Designing a minibinder against integration host factor subunit beta

One phenylalanine sets the character of this site: it is the only aromatic side chain on the patch, and it lies on a helix among valines, with a lysine close by. The target is the beta subunit of integration host factor, a bacterial protein that binds and bends DNA. The binder is a small helical protein. All of the structures and binding effects described here are computed predictions; none has been measured.

Target sequence: MAREKLTKAHLVDKVYQDPAVDELKLTRKQIMTVVSVFVEKLRESIEGLGEDDRIELRGFGTFGVKKRKARVARNPKTGEEVKVPSRKTPFFKPGKELKNSVK

Starting binder sequence: GAEELVKELEKAIEKASSLSELVRSLVKIIKRMMKEKGVSKSEVKSALREAEKKSFYDKGISAIFALLLLAKALENGPFDKYAKNS

Here is the predicted structure of the unmutated complex.
Amino acid sequence: MAREKLTKAHLVDKVYQDPAVDELKLTRKQIMTVVSVFVEKLRESIEGLGEDDRIELRGFGTFGVKKRKARVARNPKTGEEVKVPSRKTPFFKPGKELKNSVK
Amino acid sequence: GAEELVKELEKAIEKASSLSELVRSLVKIIKRMMKEKGVSKSEVKSALREAEKKSFYDKGISAIFALLLLAKALENGPFDKYAKNS
């Protein structure tokens, strides 16, 4: 069984084929634009999150960021101590509905 | 005006259980407001954006995506025939 790699284009096809969306008379290119804009807006929103902020997408899951503490580590090549600043790492927590849908 | 439209859009977003249901409801609401209440295309655009802002963190990915689809369709598409000439 070959593995399928679903792409943004496959998502666009599914949206394009939806009967309700067909009523909007959008081309595949226009739908691709909307998908791209949505992804970009989501990315920008995640970039702007503080540690206590969340983006909850009902029926899907929650995006957040968590902060790694500033620390001191050693450069493995030189042995010198290097300050590693605190930084944010994004995460996604799937919601109950999404978890249940993949069972 | 636009305020009434935003309220109607928000109600449809709350009630819908699928993307298809939501898109159909939004289309119906927009057609009615343009045809029967004289709401302009610019007022619809503003209402869709306002509904998007109010829904962003709360209504699920389908609501935001549907609102973006409707905004794109408004630019040049099935709603043109409901716009009133000035």
């Amino acid at each position: 069984m070959a593995r399928e790699k679903l792409t943004k284009a496959h998502l666009v096809d599914k949206v394009y084929q939806d009967p309700a969306v067909d009523e909007l008379k959008l081309t595949r290119k226009q739908i691709m634009t909307v998908v791209s804009v949505f992804v970009e807006k989501l990315r920008e929103s995640i970039e702007g999150l503080g540690e206590d902020d969340r983006i909850e997408l009902r029926g899907f899951g929650t995006f957040g960021v968590k902060k790694r503490k500033a620390r001191v580590a050693r450069n493995p090549k030189t042995g010198e101590e290097v300050k590693v600043p605190s930084r944010k790492t994004p995460f996604f927590k799937p919601g109950k509905e999404l978890k249940n849908s993949v069972k | 005006g636009a305020e009434e439209l935003v309220k109607e859009l928000e109600k449809a977003i709350e009630k819908a259980s699928s993307l298809s249901e939501l898109v159909r409801s939004l289309v119906k609401i927009i057609k009615r407001m343009m045809k029967e209440k004289g709401v302009s295309k610019s007022e619809v655009k503003s209402a869709l954006r306002e509904a998007e802002k109010k829904s962003f963190y709360d209504k699920g990915i389908s609501a935001i995506f549907a609102l973006l689809l409707l905004a794109k369709a408004l630019e040049n598409g099935p709603f043109d025939k409901y716009a009133k000439n000035s």

The phenylalanine is Phe38 of the target. Around it the target offers Val15, Val34 and Val35, then Lys41 and Leu42, and beyond them Ile55 and Leu57 on a strand. Arg58 marks one edge of the site, and Leu24 and Leu26 another. The starting binder covers much of this with helix 4, where its Ile61, Ile64, Phe65 and Leu68 all pack on Phe38. On helix 2, its Ser20 hydrogen-bonds to the target's Asp18. On helix 3, its Arg49 sits close to Lys41, a like charge. Each design below is compared with the baseline, the best design so far.

1. The first design carries the mutations S20E and F65K. In the baseline, the binder's Ser20 hydrogen-bonds to the target's Asp18, and Phe65, on helix 4, packs on the target's Val15, Val34 and Val35. Binding of this binder to the target, given S20E and F65K, is predicted to drop sharply, and the baseline stays. The new complex is not placed reliably, so its contacts cannot be read. A likely reason is that Lys65 brings a charge to a greasy surface.

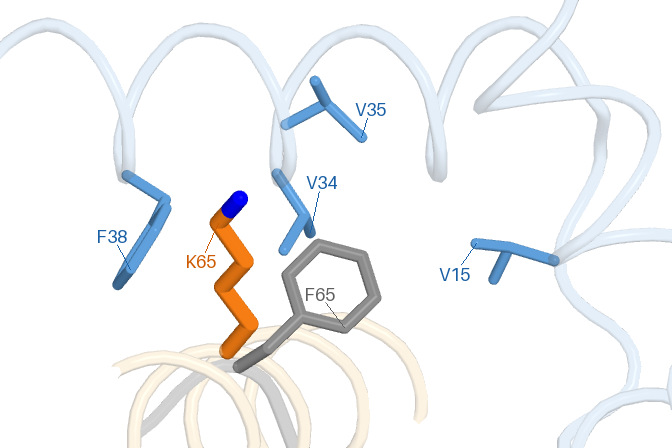
F65K on the binder, with the old side chain in gray, the new one in orange and the target's Val15, Val34, Val35 and Phe38 in blue; the variant is laid onto the earlier design's pose. Here and below, any dashes link polar atoms that lie close in one sampled model; only those that persist from model to model count as bonds in the text.

2. The next design combines R49E, I61F, S62I and P78I. Arg49 sits near the target's Lys41; Ile61, on helix 4, packs on Phe38 and Leu57; Ser62 has no steady contact; Pro78, on helix 5, packs on Leu24. Of the two, the baseline and this variant, the better predicted binder is the variant, which becomes the new baseline. Phe61 now packs on Phe38, Lys41, Leu42, Ile55 and Leu57, and Ile78 on Leu24 and Lys25. Ile62 only grazes Leu57, and Glu49 makes no steady contact. The binder's Tyr57 loses Ile55, and its Lys72 loses Val34. The larger, aromatic side chain at 61 probably helps, though the mutations came together.

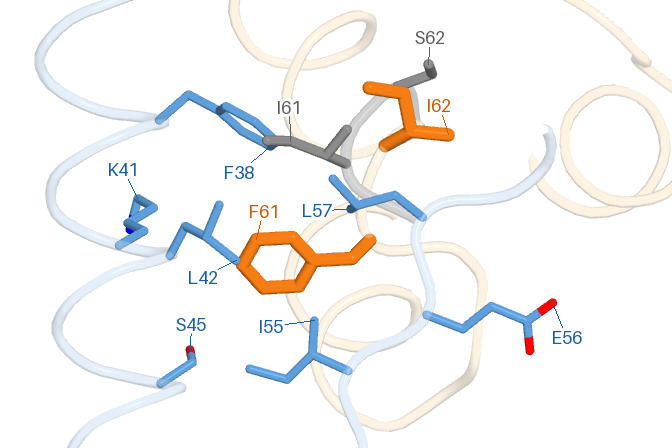
I61F and S62I beside the target's Phe38, Lys41, Leu42, Ser45, Ile55, Glu56 and Leu57, with the old binder laid onto the new pose.

3. This design makes four mutations on helix 4: F61L, F65Y, L69M and A73G. Phe61 has the broad contacts just described, Phe65 packs on the target's Val15, Val34, Val35 and Phe38, Leu69 on Leu26 and Val34, and Ala73 on Leu24. Our calculations indicate that the set strongly disfavors complex formation with the target, so the baseline is kept. No dependable arrangement of the new side chains emerges. Tyr65 would set a polar hydroxyl among valines, which may be part of the cost.

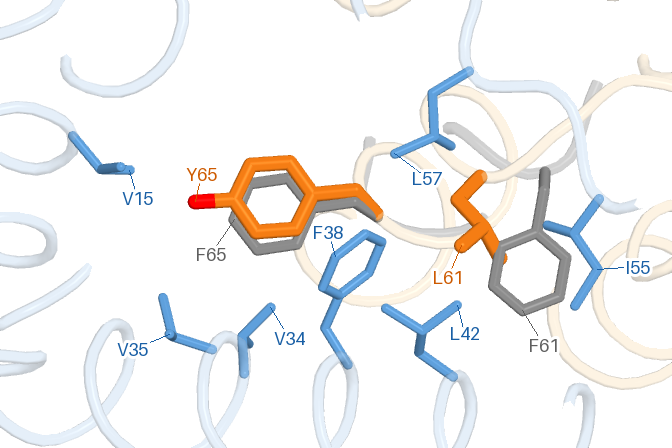
F61L and F65Y, with the target's Val15, Val34, Val35, Phe38, Leu42, Ile55 and Leu57.

4. Helix 4 changes again, with F61V, L69F, K72V and N76F. In the baseline, Phe61 packs around the target's Phe38, Leu69 packs on Leu26 and Val34, Lys72 packs on Leu26 and Gln30, and Asn76 hydrogen-bonds to Gln30. Predicted binding of the target by this binder after these mutations deteriorates badly, and the baseline stands. The calculation does not settle on a trustworthy complex. Phe76 has no polar side-chain group to replace the hydrogen bond of Asn76, a plausible contribution among several.

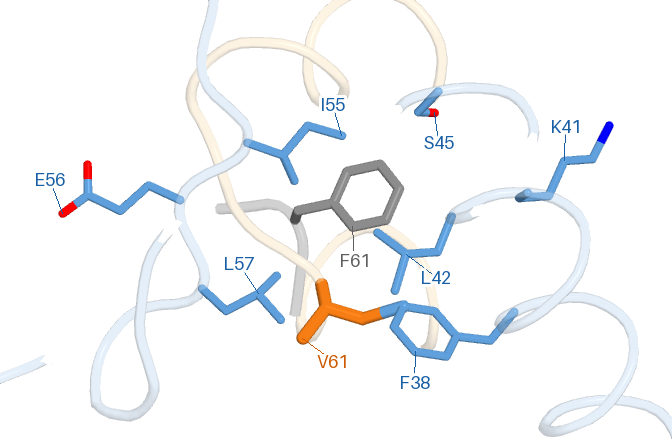
F61V, with the target's Phe38, Lys41, Leu42, Ser45, Ile55, Glu56 and Leu57.

5. Here R24N on helix 2 joins F65L, L68V and L69Q on helix 4. Arg24 packs on the target's Ala20, Phe65 on Val15, Val34, Val35 and Phe38, and Leu69 on Leu26 and Val34, while Leu68 makes only slight contact with Val34 and Val37. Binding after these mutations is predicted to be much weaker, and the design is set aside. Its interface cannot be assigned with confidence. Gln69 would put a polar group against Leu26 and Val34, which may be unfavorable.

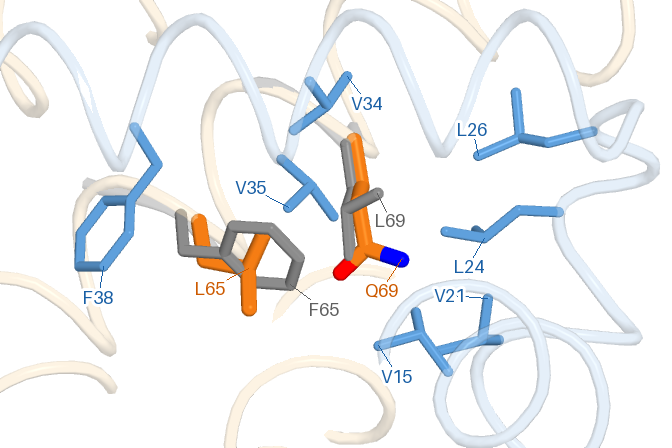
F65L and L69Q, with the target's Val15, Val21, Leu24, Leu26, Val34, Val35 and Phe38; the variant is laid onto the earlier design's pose.

6. This design carries S17K, G60D, I64F and K72A. Ser17, in a loop, has no steady contact; Gly60, also in a loop, lightly meets the target's Arg58; Ile64 lightly meets Lys41; and Lys72 packs on Leu26 and Gln30. Predicted binding with these mutations improves, and the design becomes the baseline. Asp60 forms a salt bridge with Arg58, and Phe64 packs on Lys41. Ala72 keeps only a slight touch on Leu26 and Gln30, and Lys17 still has no steady contact. Elsewhere, the binder's Lys59 packs on Ile55, Asn76 hydrogen-bonds to the backbone of Lys25, and Glu52 loses its salt bridge with Lys41. The opposite charges of Asp60 and Arg58 offer a likely reason, but not an isolated one.

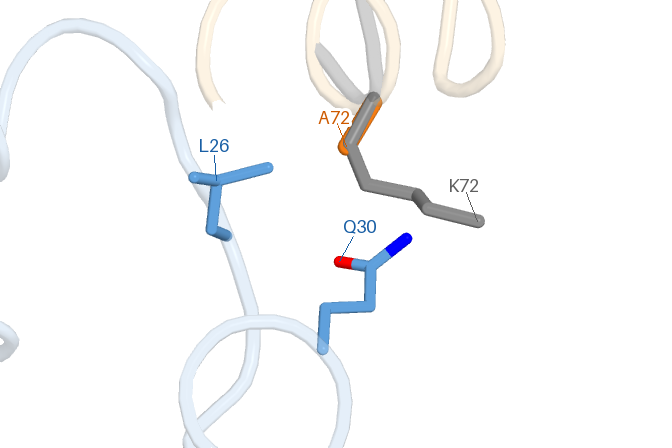
K72A, with the target's Leu26 and Gln30.

7. The mutations are V23T on helix 2 and L69K on helix 4. Val23 packs on the target's Ala20 and Leu24, and Leu69 on Leu26 and Val34. Binding of this binder to the target, given V23T and L69K, is predicted to fall steeply, so the baseline remains. The predicted complex is too uncertain to show where the new side chains go. Both replacements are more polar than what they replace, and a charged Lys69 in particular suits Leu26 and Val34 poorly.

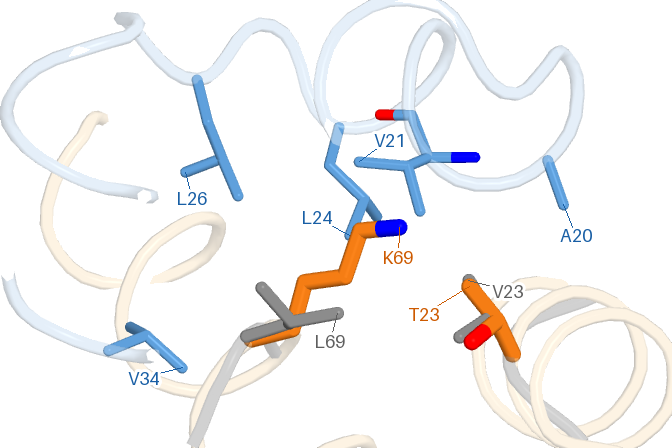
V23T and L69K, with the target's Ala20, Val21, Leu24, Leu26 and Val34; the variant is laid onto the earlier design's pose.

8. This design combines V23A, D60M, F61L and F64Y. Val23 packs on the target's Ala20 and Leu24, Asp60 pairs with Arg58, Phe61 packs on Phe38, Lys41, Leu42, Ser45, Ile55 and Leu57, and Phe64 packs on Lys41. Of the two, the baseline and this variant, the better predicted binder is the baseline, by a wide margin. Leu61 keeps only Phe38 and Leu57, Ala23 only brushes Ala20, Met60 has no steady contact, and Tyr64 still packs on Lys41. The binder's Ile13 and Ala16 lose their backbone hydrogen bonds to Arg58, and its Lys31 loses a salt bridge with Glu23. The smaller Leu61 probably covers less of the site, though the other losses may matter as much.

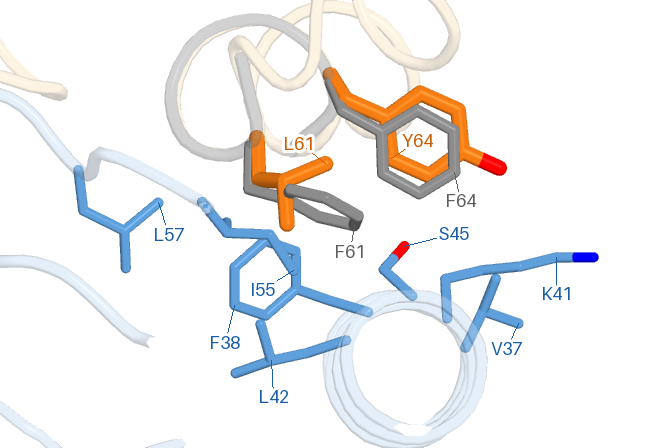
F61L and F64Y, with the target's Val37, Phe38, Lys41, Leu42, Ser45, Ile55 and Leu57.

9. The mutations are L22D and R24W on helix 2, F56W on helix 3 and D60V in the loop before helix 4. Leu22 barely reaches the target's Arg58, Arg24 packs on Ala20, Phe56 packs on Lys41, and Asp60 pairs with Arg58. Our calculations indicate that this set strongly disfavors complex formation with the target, and the baseline holds its place. No reliable contacts can be listed. Val60 has no charge with which to keep the salt bridge, a probable loss.

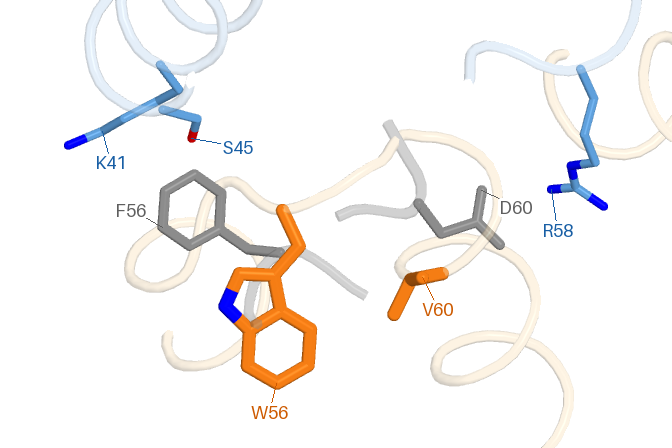
F56W and D60V, with the target's Lys41, Ser45 and Arg58; the variant is laid onto the earlier design's pose.

10. This design carries F56Q, F61Q, L70W and A73F. Phe56 packs on the target's Lys41, Phe61 on Phe38 and its neighbors, and both Leu70 and Ala73, on helix 4, on Leu24. Predicted binding of the target by this binder after these mutations deteriorates greatly, and the baseline is unchanged. The complex is again poorly defined. Gln61 would trade an aromatic ring for a polar group beside Phe38, which may account for some of the drop.

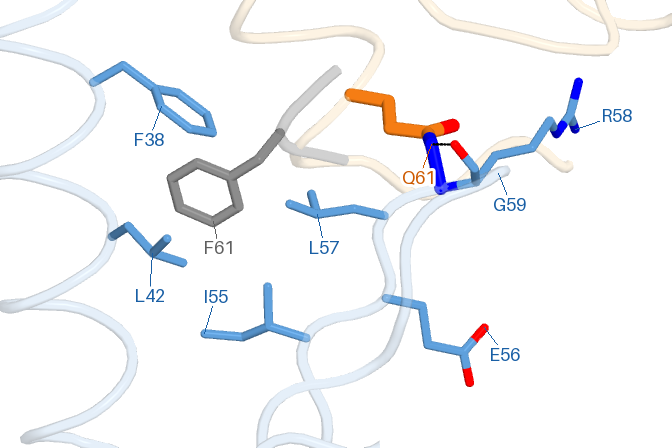
F61Q, with the target's Phe38, Leu42, Ile55, Glu56, Leu57, Gly59 and Arg58.

11. The set is F56I, F64P, F65Y and L69M. Phe56 and Phe64 both pack on the target's Lys41, Phe65 packs on Val15, Val34, Val35 and Phe38, and Leu69 packs on Leu26 and Val34. Binding after these mutations is predicted to be far weaker, and the baseline is retained. The new interface is not resolved with any certainty. Pro64 is smaller than Phe64 and lacks its ring, so it may cover Lys41 less well; the share of each mutation is unknown.

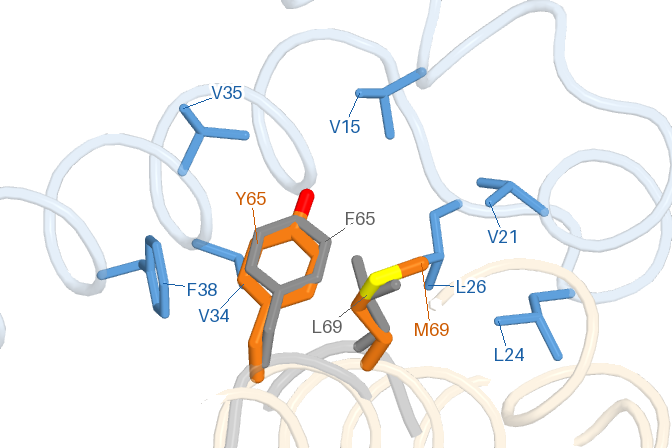
F65Y and L69M, with the target's Val15, Val21, Leu24, Leu26, Val34, Val35 and Phe38.

12. Here the mutations are V27N, D60Q, F64Q and I78V. Val27, on helix 2, lightly touches the target's Glu23 and Leu24; Asp60 pairs with Arg58; Phe64 packs on Lys41; Ile78 packs on Leu24 and Lys25. Predicted binding with this set worsens, and the baseline stays. Asn27 does gain a hydrogen bond to Glu23 and packs on Leu24, and the binder's Val23 gains Val21. But Gln60 and Gln64 only graze Arg58 and Lys41, and Val78 keeps Lys25 alone. The binder's Lys31 loses its salt bridge with Glu23, and Phe56 and Phe61 lose Lys41. The neutral Gln60 cannot form the charge pair that Asp60 makes, one likely cost.

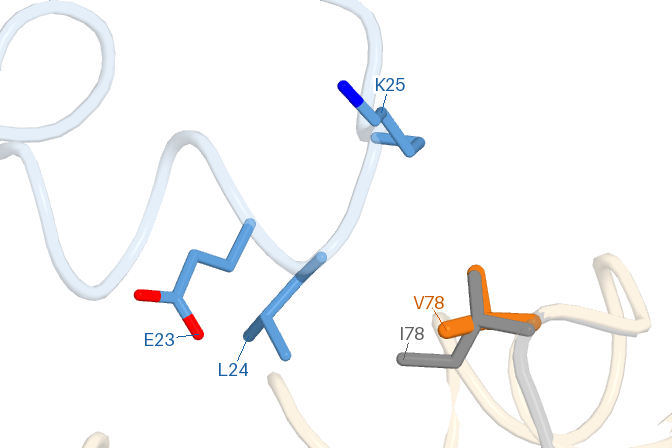
I78V, with the target's Glu23, Leu24 and Lys25.

13. This design has V6K, D60G, I78F and K84S. Val6 and Lys84 have no steady contact with the target; Asp60 pairs with Arg58, and Ile78 packs on Leu24 and Lys25. Binding of this binder to the target, given these mutations, is predicted to drop by a large amount, and the baseline is kept. Lys6 and Ser84 still make no steady contact, Phe78 packs on Glu23 and Leu24, and Gly60 just reaches Glu56. The binder's Ile13 and Ala16 lose their backbone hydrogen bonds to Arg58, and its Lys31 loses Glu23. Removing the charge at 60 probably weakens the hold on Arg58.

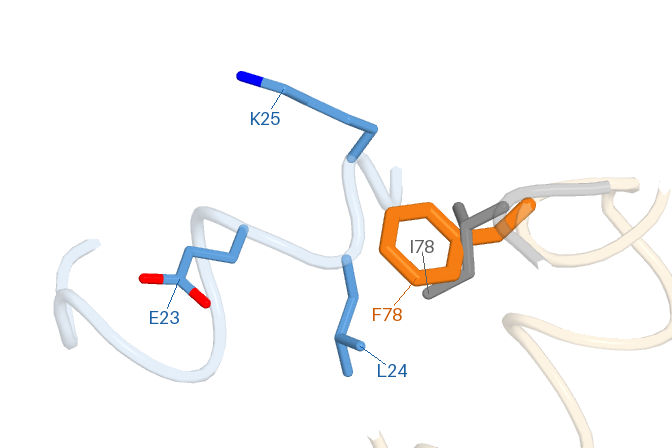
I78F, with the target's Glu23, Leu24 and Lys25.

14. The mutations are A72L on helix 4 and I78T on helix 5. Ala72 lightly touches the target's Leu26 and Gln30, and Ile78 packs on Leu24 and Lys25. Of the two, the baseline and this variant, the better predicted binder is neither; they come out about level, and the baseline is not replaced. Leu72 packs on Gln30 and Val34, and Thr78 packs on Leu24 and hydrogen-bonds to its backbone. The binder's Leu69 gains Leu24, while Asn76 loses its hydrogen bond to the backbone of Lys25. The gains and losses may simply offset each other.

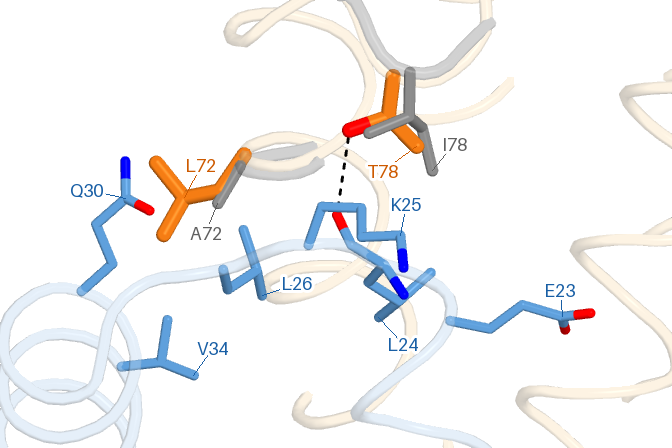
A72L and I78T, with the target's Glu23, Leu24, Lys25, Leu26, Gln30 and Val34.

15. Two neighbors on helix 4 change together, F64E and F65D. Phe64 packs on the target's Lys41, and Phe65 on Val15, Val34, Val35 and Phe38. Our calculations indicate that the pair strongly disfavors complex formation with the target, and the baseline remains. The new pose cannot be trusted in detail. Glu64 might have suited Lys41 by charge, but a charged Asp65 is a poor match for the valines and Phe38, which may outweigh that.

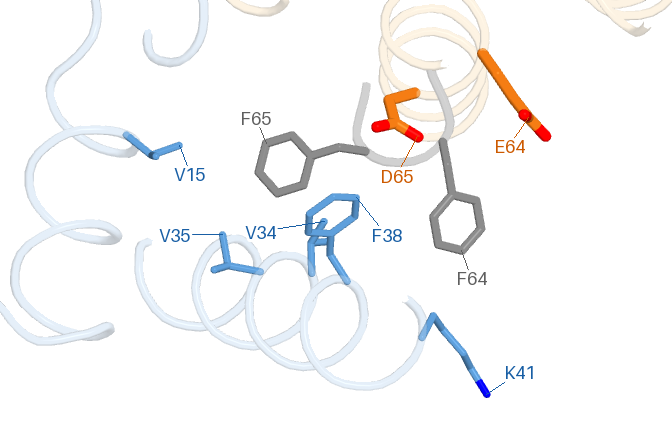
F64E and F65D, with the target's Val15, Val34, Val35, Phe38 and Lys41.

16. This design carries F56Q on helix 3 and I62Q on helix 4. Phe56 packs on the target's Lys41, and Ile62 makes slight contact with Arg58. Predicted binding of the target by this binder after F56Q and I62Q deteriorates, and the baseline stays. Gln56 still packs on Lys41, Gln62 lightly touches Leu57 and Arg58, and the binder's Phe64 even gains Phe38. The contacts do not explain the decline.

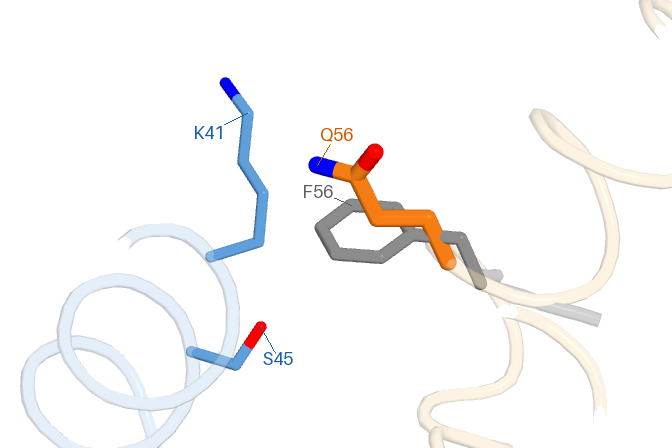
F56Q, with the target's Lys41 and Ser45.

17. The mutations are F56L on helix 3 and L68M on helix 4. Phe56 packs on the target's Lys41, and Leu68 on Val34 and Val37. Binding after F56L and L68M is predicted to be stronger, and this design becomes the baseline. Leu56 keeps Lys41, Met68 holds Val34 and Val37 and adds Phe38, and the binder's Phe64 gains Val37. Methionine is longer than leucine, which may let it reach Phe38, but the two mutations are not separated.

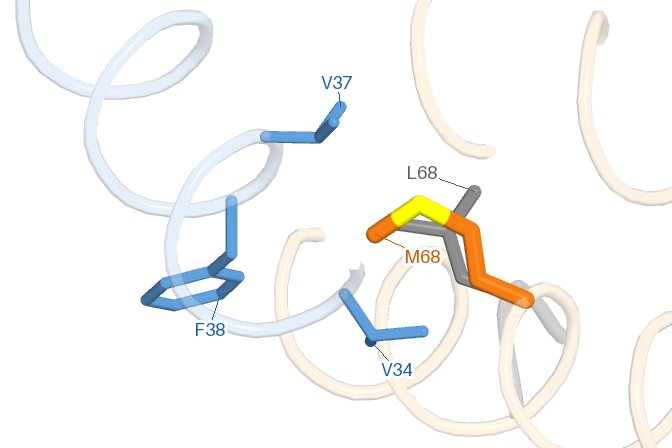
L68M, with the target's Val34, Val37 and Phe38.

18. The last design pairs F65L with L69G on helix 4. Phe65 packs on the target's Val15, Val34, Val35 and Phe38, and Leu69 on Leu26 and Val34. Predicted binding with F65L and L69G worsens, and the baseline is kept. Leu65 holds only Phe38, and Gly69 barely meets Leu26. On helix 2, the binder's Ser20 loses its hydrogen bond to Asp18, and Val23 and Arg24 lose Ala20. Both new residues are smaller, so they likely leave the greasy surface less well covered.

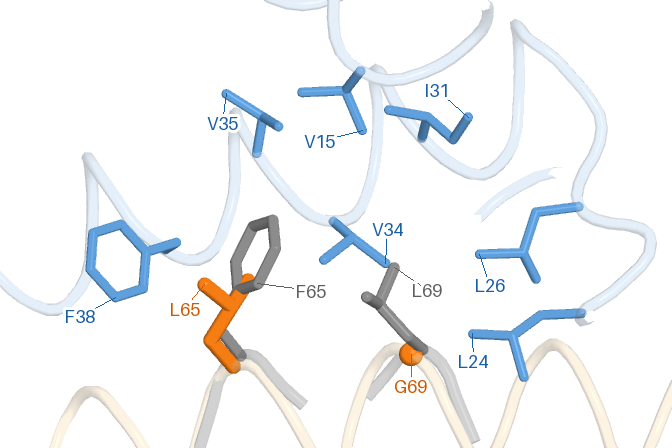
F65L and L69G, with the target's Val15, Leu24, Leu26, Ile31, Val34, Val35 and Phe38.

The overall best is the design of paragraph 17, predicted to bind far more strongly than the starting binder. It carries S17K, R49E, F56L, G60D, I61F, S62I, I64F, L68M, K72A and P78I.

Final binder sequence: GAEELVKELEKAIEKAKSLSELVRSLVKIIKRMMKEKGVSKSEVKSALEEAEKKSLYDKDFIAFFALMLLAAALENGIFDKYAKNS

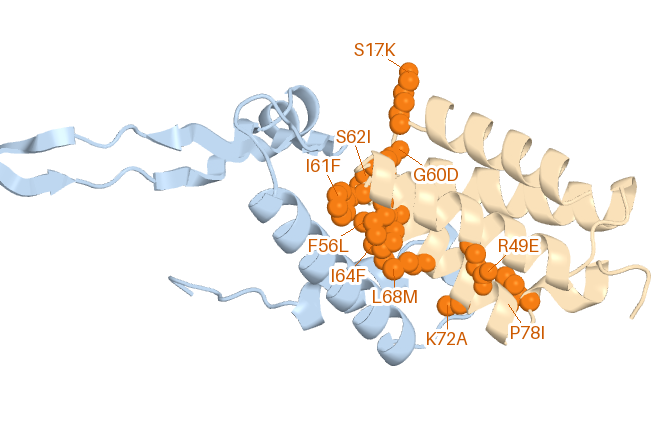
The whole final complex, with the target in pale blue, the binder in pale orange and the side chains that differ from the start as orange spheres.

What this target wants from a binder, as far as the predictions go, is a greasy helix laid along Phe38 and its valines, with a charge pair at the edge. Helix 4 carries most of the interface. Positions 61 and 65 favor phenylalanine: leucine, valine and glutamine at 61, and leucine, tyrosine, lysine and aspartate at 65, appear only in designs predicted to be weaker, though always with other mutations. Position 64 also favors phenylalanine, against Lys41. Position 69 favors leucine; polar, charged, glycine and even other greasy replacements all sit in weaker designs. Position 68 does well with methionine, though it shares the credit with Leu56.

In the loop, position 60 favors aspartate, which pairs with Arg58, and every neutral replacement tried there belongs to a weaker design. Leu70 and Ala73 cover Leu24, and Asn76 supplies hydrogen bonds near Lys25 and Gln30. At position 78 isoleucine serves well, and threonine is tolerated alongside Leu72. On helix 2, Ser20, Val23 and Arg24 are best left alone, although no mutation there was tested by itself.

The predictions advise against charged or polar side chains facing the valines and Phe38, against shrinking the large side chains of helix 4, and against giving up the negative charge opposite Arg58. A positive charge beside Lys41 is also a doubtful choice, since its removal came with a gain, but other mutations came with it.